# Changing a nanobody against an actinomycete carrier domain

The target, a carrier domain-containing protein from Actinomycetes: MSGIVTVVTEAFTRVVGEPPNRGAETTPEDVGSWGSLAHVQLVFEIERVLGIRMAESVLTNRTTVGALIEAAQAAQRAA

The starting nanobody (VHH), or binder: QVQLQESGGGLVQAGGSLRLSCAGSGRTSSIFIVAWFRQAPGKEREFVSSIFWSDGYTVYRDSVKGRFTIARDNAANAVYLQMNSLKPEDTAVYYCAALLYDSVDFYWGQGTQVTVSS

Here is the predicted structure of the unmutated complex.
């Protein structure tokens, strides 16, 4: 079973279409294919794989891959 | 730690082919994704292709789809990039990179030069 970091990076690569090239600091400016639609799909995929529901604000805040990991970790603790 | 060594670069005429290899050593059982990136002079490093170690799922940059193929050699601890129909714009230093389980940061090879002349 993969940990949250691996789940997020796998989902990112499959949905967005390339791996997060700057690790946790990766932003949409670093990966042009990480647009609004891809971001929503990415969040739903993470939620599906982990069986969690992340904060609604995550859908509108495309900041970093690290922020996604933190949001997933927080949601898992609340479950 | 993981160490990566690229090979197979060189000079080739447009339309030609090259095969790059990436050999891994060290804690290779922890590899999750292997990717190829490239960097042309004066440009930022860009993604080319990746392969998942577990199921072999592949991803390609649009500009190389149909021309490049990434594959894992299961018997060897190696990944290769078959590059066909090469164009001058493919000229770059090509880097192999590995992302490990539970890590967000790539381990990088030293790079191999690919030069495509017209």
């Amino acid at each position: 079973m993969s940990g949250i970091v691996t789940v997020v990076t796998e989902a990112f690569t499959r949905v967005v279409g390339e791996p997060p090239n700057r690790g946790a600091e990766t932003t949409p400016e670093d990966v042009g294919s990480w647009g609004s639609l891809a971001h929503v799909q990415l969040v739903f995929e993470i939620e599906r794989v982990l069986g969690i529901r992340m904060a609604e604000s995550v859908l509108t805040n495309r900041t970093t891959v690290g922020a996604l990991i933190e949001a997933a970790q927080a949601a898992q603790r609340a479950a | 730690q993981v160490q990566l060594q690229e090979s197979g670069g060189g000079l080739v005429q447009a339309g030609g082919s090259l095969r790059l290899s990436c050999a891994g050593s060290g804690r290779t059982s922890s590899i999750f994704i292997v990717a190829w990136f490239r960097q042309a002079p004066g440009k930022e490093r860009e993604f080319v292709s990746s392969i998942f170690w577990s199921d072999g799922y592949t991803v390609y940059r649009d500009s190389v789809k149909g021309r490049f193929t990434i594959a894992r050699d299961n018997a060897a601890n190696a990944v290769y990039l078959q590059m066909n129909s090469l164009k001058p714009e493919d000229t770059a230093v090509y880097y192999c990179a590995a992302l490990l389980y539970d890590s967000v940061d790539f381990y990088w090879g030293q790079g191999t030069q690919v030069t495509v002349s017209s």

Residues are numbered sequentially along each chain, without an antibody numbering scheme. The site centred on a target helix bearing T6, T9, E10, T13 and R14, and the following loop, G17 to E25. The binder's three CDR loops met the helix, while its framework residues F37 and F47 and parts of CDR2 and CDR3 met the target loop.

All structures and binding effects here were computed and are not experimental findings. Each round changed the parent, meaning the best design so far, and was compared with it.

## Round 1: S50T

S50T left predicted binding essentially unchanged. This CDR2 serine only grazed target T13 and P19, and threonine's extra methyl group brought it no firmer contact. The starting design remained the parent.

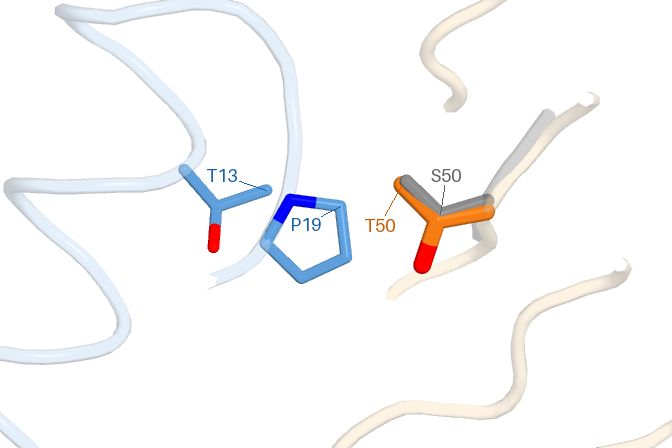
S50T beside target T13 and P19, with the old side chain gray, the new one orange and target residues blue. Only one of the repeated predictions is pictured each time, with dashes for its possible hydrogen bonds; the discussion ignores those that don't recur across predictions.

## Round 2: F52K

With F52K, predicted binding was about unchanged, and the parent was kept. The CDR2 phenylalanine had rested against target E10, T13 and R14. Lysine instead formed a salt bridge with target E47 in a different pose, so the similar outcome does not show that it suits the original site.

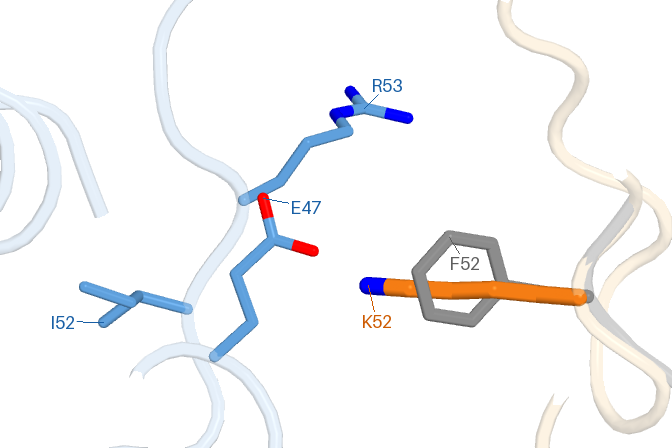
F52K with target E47, I52 and R53, the old binder overlaid on the new pose.

## Round 3: F32L+S50L+D55V

F32L+S50L+D55V greatly reduced predicted binding and was discarded. In the parent, F32 of CDR1 lay against target T6 and E10, S50 was peripheral, and D55 of CDR2 paired with target R14. The variant could not be placed reliably. Losing the charge pair may have mattered, but the changes were not separated.

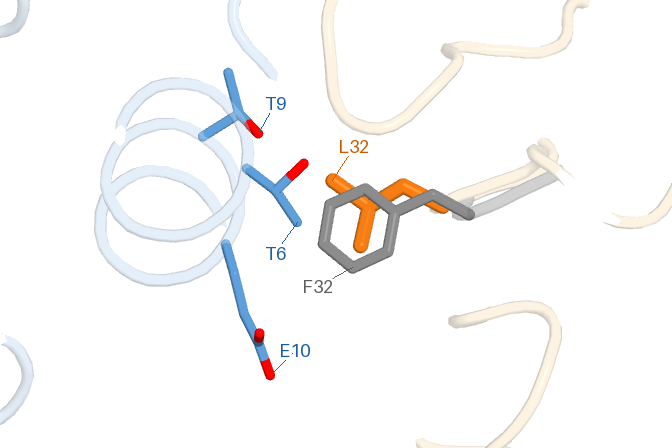
F32L with target T6, T9 and E10, the variant overlaid on the parent's pose.

## Round 4: F32H

Predicted binding improved with F32H, which became the parent. Histidine lay against target T6 and E10 just as phenylalanine had, so the contacts do not explain the gain. A smaller, polar ring may simply suit a threonine and a glutamate better.

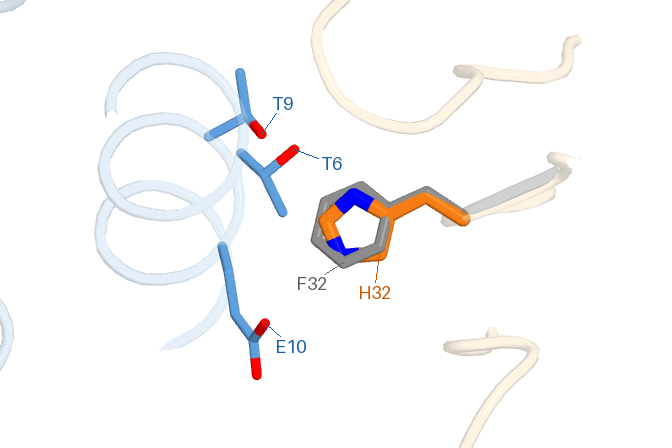
F32H beside target T6, T9 and E10.

## Round 5: I33N+V59Q+S103Y

I33N+V59Q+S103Y sharply reduced predicted binding and was dropped. V59 of CDR2 had rested on target G17, while I33 of CDR1 and S103 of CDR3 brushed the helix. The pose shifted, and none of the replacements held a stable contact. No single change can be blamed.

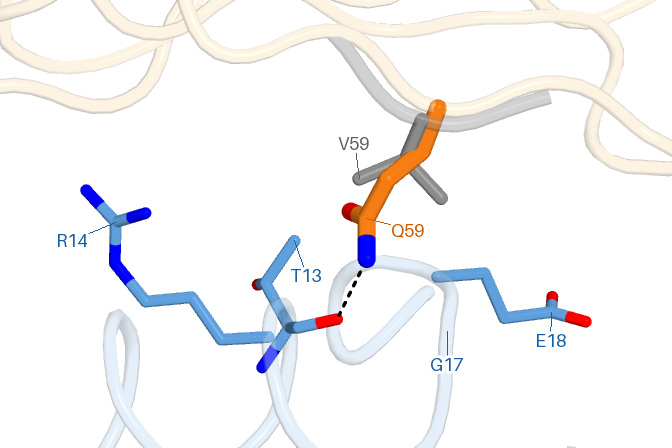
V59Q with target T13, R14, G17 and E18.

## Round 6: S50I+D55S+F106Q

Predicted binding was greatly reduced by S50I+D55S+F106Q, and the parent stayed. The changes enlarged position 50, removed the charge facing target R14, and replaced the CDR3 ring lying on target P19. No dependable pose emerged to show which mattered most.

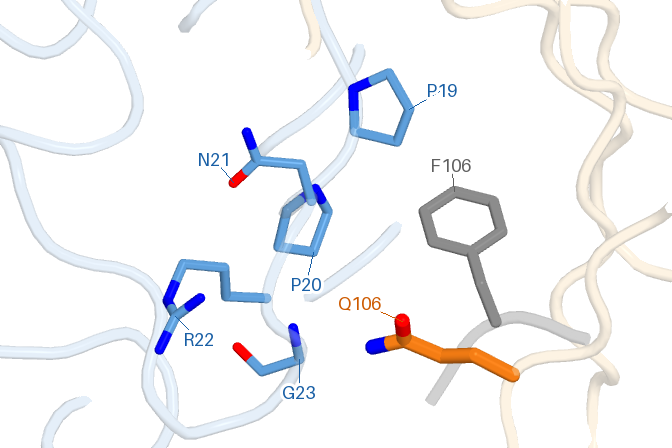
F106Q with target P19 through G23, the variant overlaid on the parent's pose.

## Round 7: D55A+L99V+F106K

D55A+L99V+F106K also greatly reduced predicted binding and was set aside. The binder took another pose, without the salt bridge to target R14. V99 in CDR3, where leucine had lacked a stable contact in this parent, met target L37 and Q41. K106 left target P19 and hydrogen-bonded to target Q41 and the V15 backbone. New contacts need not mean a better interface.

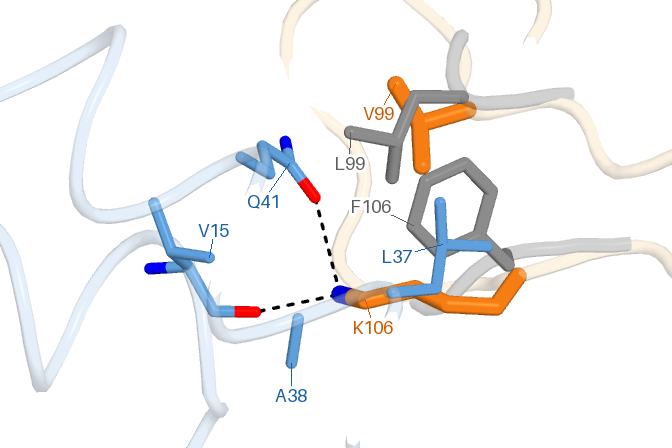
F106K and L99V with target V15, L37, A38 and Q41, the old binder overlaid on the new pose.

## Round 8: F106H

F106H alone reduced predicted binding substantially and was not kept. Histidine lay against target R22 instead of P19, and binder V104 lost target G23. Binder H32 gained contact with target T9, S50 with P19, and L99 with P20. Histidine's polarity may suit this spot poorly, though the contacts leave the size of the drop unexplained.

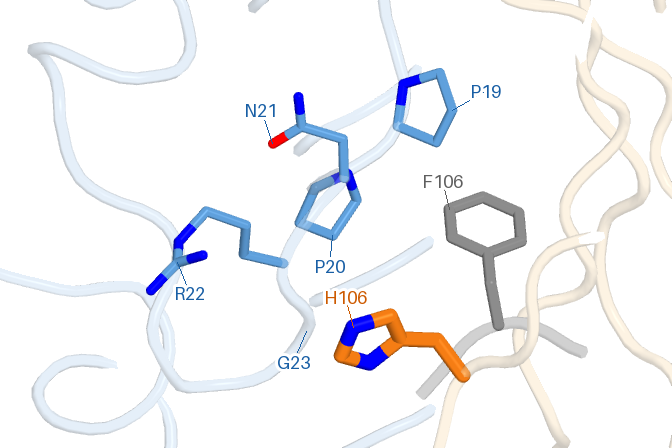
F106H beside target P19 through G23.

## Round 9: Y57K

After Y57K, predicted binding was practically unchanged, so the parent stood. The CDR2 tyrosine had lain against target R14, which lysine only skimmed. That ring contact therefore seemed dispensable.

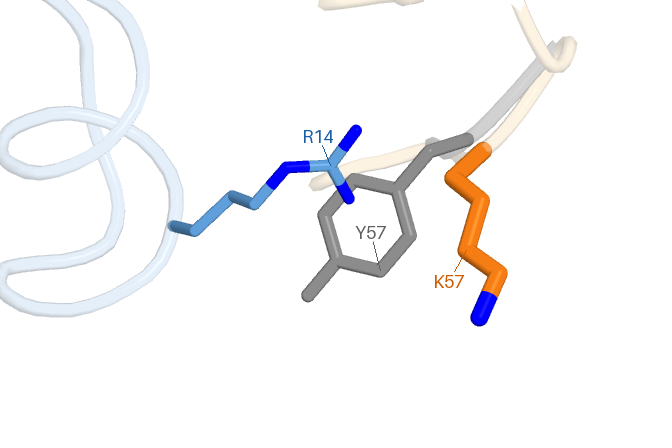
Y57K beside target R14.

## Round 10: F106V

F106V left predicted binding about unchanged and was not adopted. Valine only brushed target P20 through G23, while binder S50 and L99 picked up target P19, perhaps covering for the ring. Binder H32 gained target T9 and V104 lost target G23, as with F106H, so those shifts cannot explain the differing outcomes. Nonpolar character may matter more than aromaticity at 106.

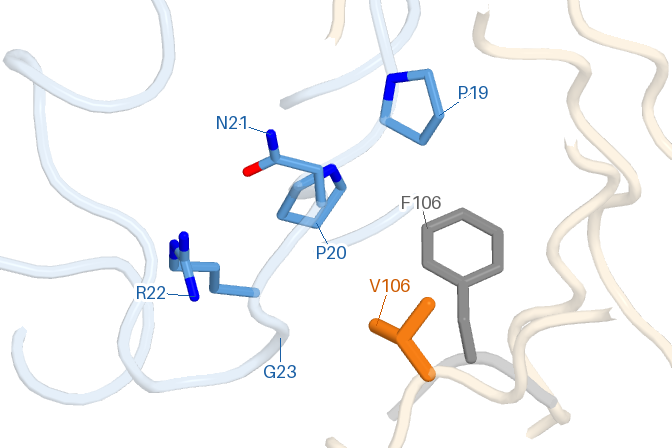
F106V beside target P19 through G23.

## Round 11: S50D+Y57F+L99N

S50D+Y57F+L99N reduced predicted binding and was discarded. In a different pose, D50 and N99 met target F44, and position 57 exchanged target R14 for R53. Added polarity at 50 and 99 may have disfavored the original fit, but neither change was tested alone.

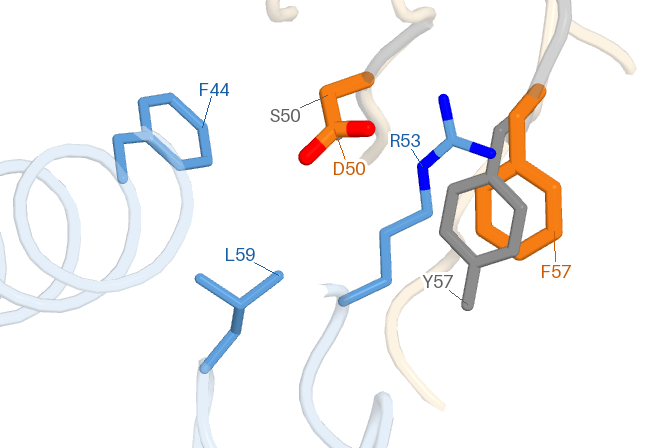
S50D and Y57F with target F44, R53 and L59, the old binder overlaid on the new pose.

## Round 12: F52G+V59Q+Y101H

Predicted binding was reduced with F52G+V59Q+Y101H, leaving the parent in place. The pose shifted, glycine lost the ring's contacts with the helix, and H101 in CDR3 only grazed target T6, where tyrosine had packed. Q59 kept target G17 and hydrogen-bonded to the target's T13 backbone, apparently too little to offset those losses.

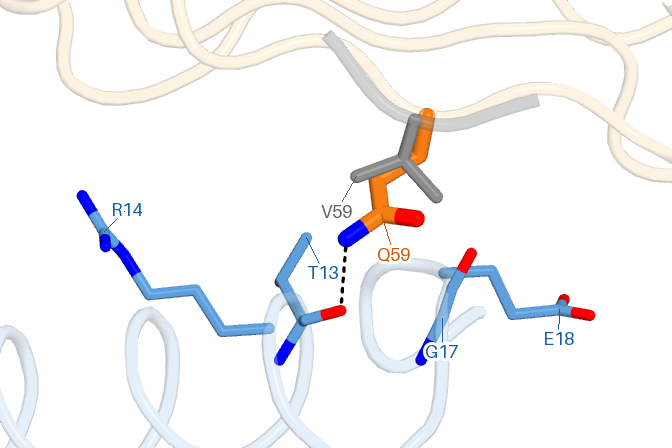
V59Q with target T13, R14, G17 and E18.

## Round 13: D102L

D102L reduced predicted binding and was dropped. This CDR3 aspartate had hydrogen-bonded to target T6 through both backbone and side chain. Leucine kept only the backbone bond, although binder S50 gained contact with target P19. The side chain probably needs an acceptor for the threonine hydroxyl.

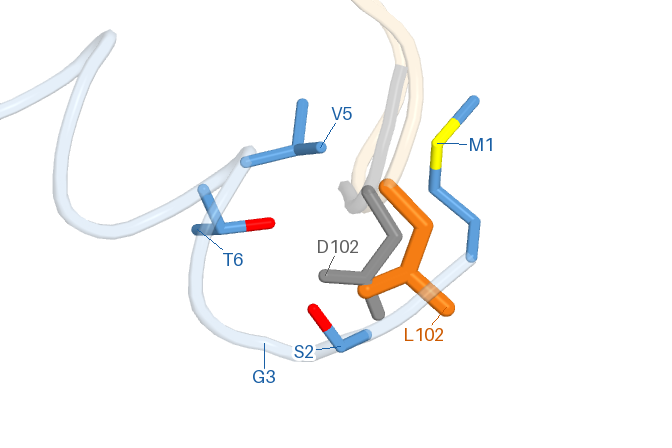
D102L with target M1, S2, G3, V5 and T6.

## Round 14: V59Y

V59Y improved predicted binding and joined F32H in the parent. Valine had reached only target G17, whereas tyrosine spread across T13, R14 and G17. Binder Y57 gave up target R14, and S50 gained target P19. The broad ring probably covered the end of the helix better, helped by glycine's lack of a side chain.

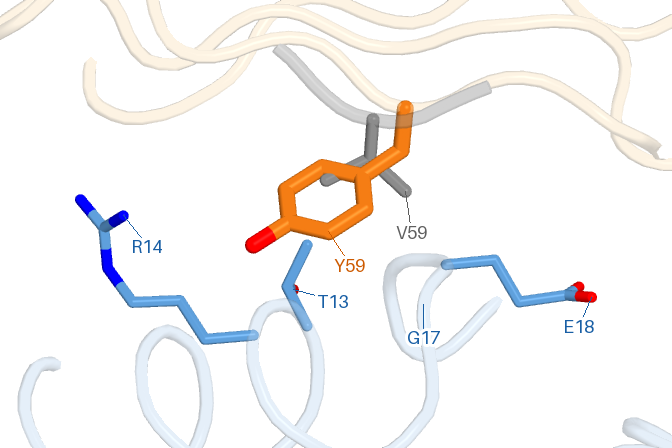
V59Y with target T13, R14, G17 and E18.

## Round 15: F52W

F52W greatly reduced predicted binding, and the parent was retained. Tryptophan left target E10, T13 and R14 for E47 and R53 in another pose. Every design that replaced F52 had moved, suggesting that phenylalanine's size and shape fit this stretch of helix particularly well.

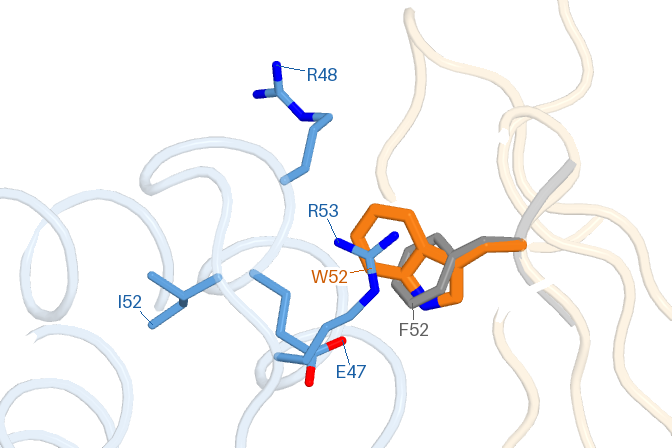
F52W with target E47, R48, I52 and R53, the old binder overlaid on the new pose.

## Round 16: V104F

Predicted binding was much reduced by V104F, which was discarded. This CDR3 valine had nestled among target T9, G23, A24 and I69. Phenylalanine, probably too bulky for that space, met target R14, V15 and Q41 in a shifted pose. Binder I33 lost target T13, L99 lost target T9, and the D55 salt bridge broke.

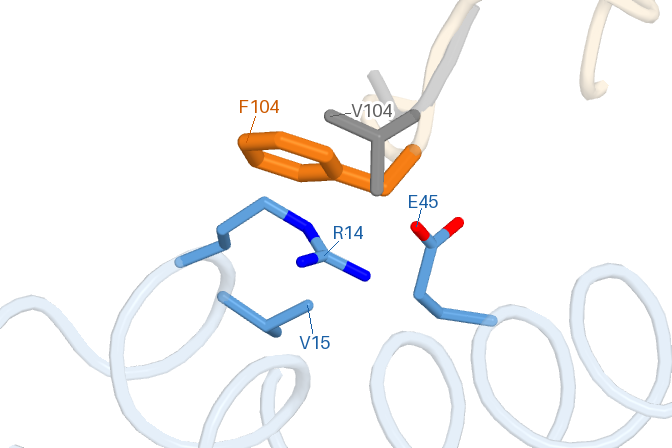
V104F with target R14, V15 and E45, the old binder overlaid on the new pose.

## Round 17: D102N+S103E+D105Y

D102N+S103E+D105Y, all in CDR3, improved predicted binding and was carried into the parent. N102 preserved the hydrogen bonds to target T6, and E103 remained marginal near target V5 and T9. Where D105 had skimmed target G23 and A24, tyrosine lay along target R22, G23 and E25 and hydrogen-bonded to E25. That was the clearest contact gain, but no variant isolated its contribution.

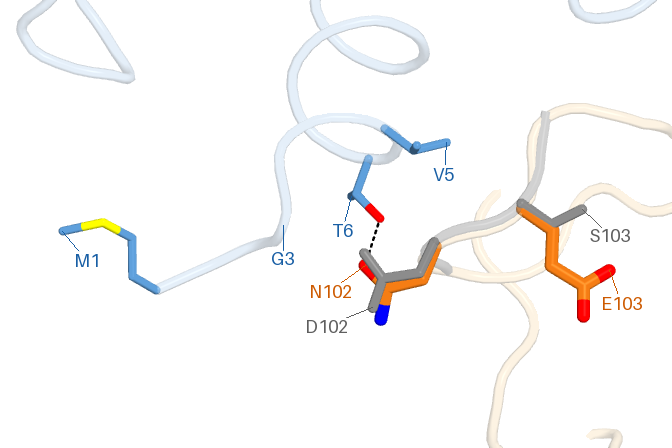
D102N and S103E with target M1, G3, V5 and T6.

## Round 18: I33V

I33V sharply reduced predicted binding and was not kept. Isoleucine had rested on target T13, but the shorter valine held no stable contact. Binder F52 and D55 lost target R14, and V104 lost target I69. Binder H32 gained target T6 and T9, and S54 hydrogen-bonded to target E10. The missing methyl group may have helped seat the wider interface.

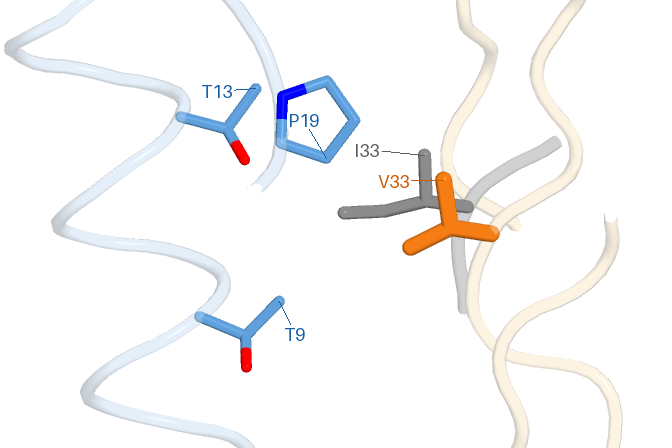
I33V with target T9, T13 and P19.

## The final design

The best design came from round 17 and carried F32H+V59Y+D102N+S103E+D105Y. Its predicted binding was greatly improved over the start, with a confidently modelled interface in which H32 also hydrogen-bonded to target E10.

Its sequence: QVQLQESGGGLVQAGGSLRLSCAGSGRTSSIHIVAWFRQAPGKEREFVSSIFWSDGYTYYRDSVKGRFTIARDNAANAVYLQMNSLKPEDTAVYYCAALLYNEVYFYWGQGTQVTVSS

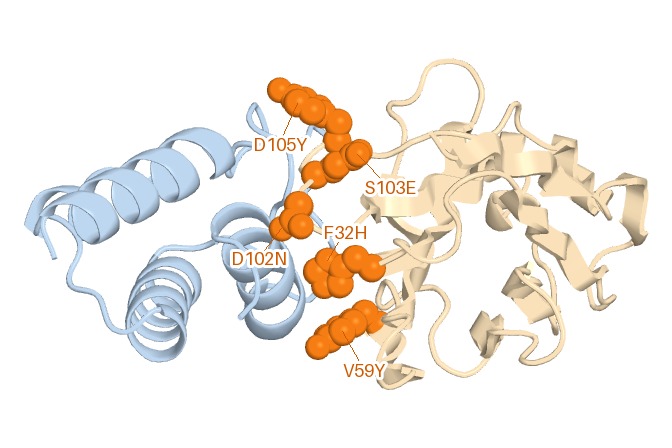
The final complex, with the target pale blue, the binder pale orange and side chains differing from the start as orange spheres.

## What this target wants from a binder

Along the target helix, the predictions favor a polar ring at binder position 32 facing E10, isoleucine at 33 against T13, phenylalanine at 52 across E10, T13 and R14, and tyrosine at 59 spanning T13, R14 and G17. At 102 they favor a hydrogen-bonding side chain for target T6, such as aspartate or asparagine. Binder D55, paired with target R14, and L99 and Y101, on target T9 and T6, seem worth keeping, though they were changed only in combinations.

Along the target loop, the favored design keeps framework F37 and F47, neither of which was varied, and a compact valine at 104. Position 106 appears to want a nonpolar residue. Tyrosine at 105, reaching target E25, is supported only as part of a combination.

Binder positions 50 and 57 tolerated threonine and lysine respectively, without predicted gain. The predictions argue against extra bulk at 52 or 104, shortening 33, leucine at 102 and histidine at 106. New contacts won by moving the binder to another pose never improved predicted binding.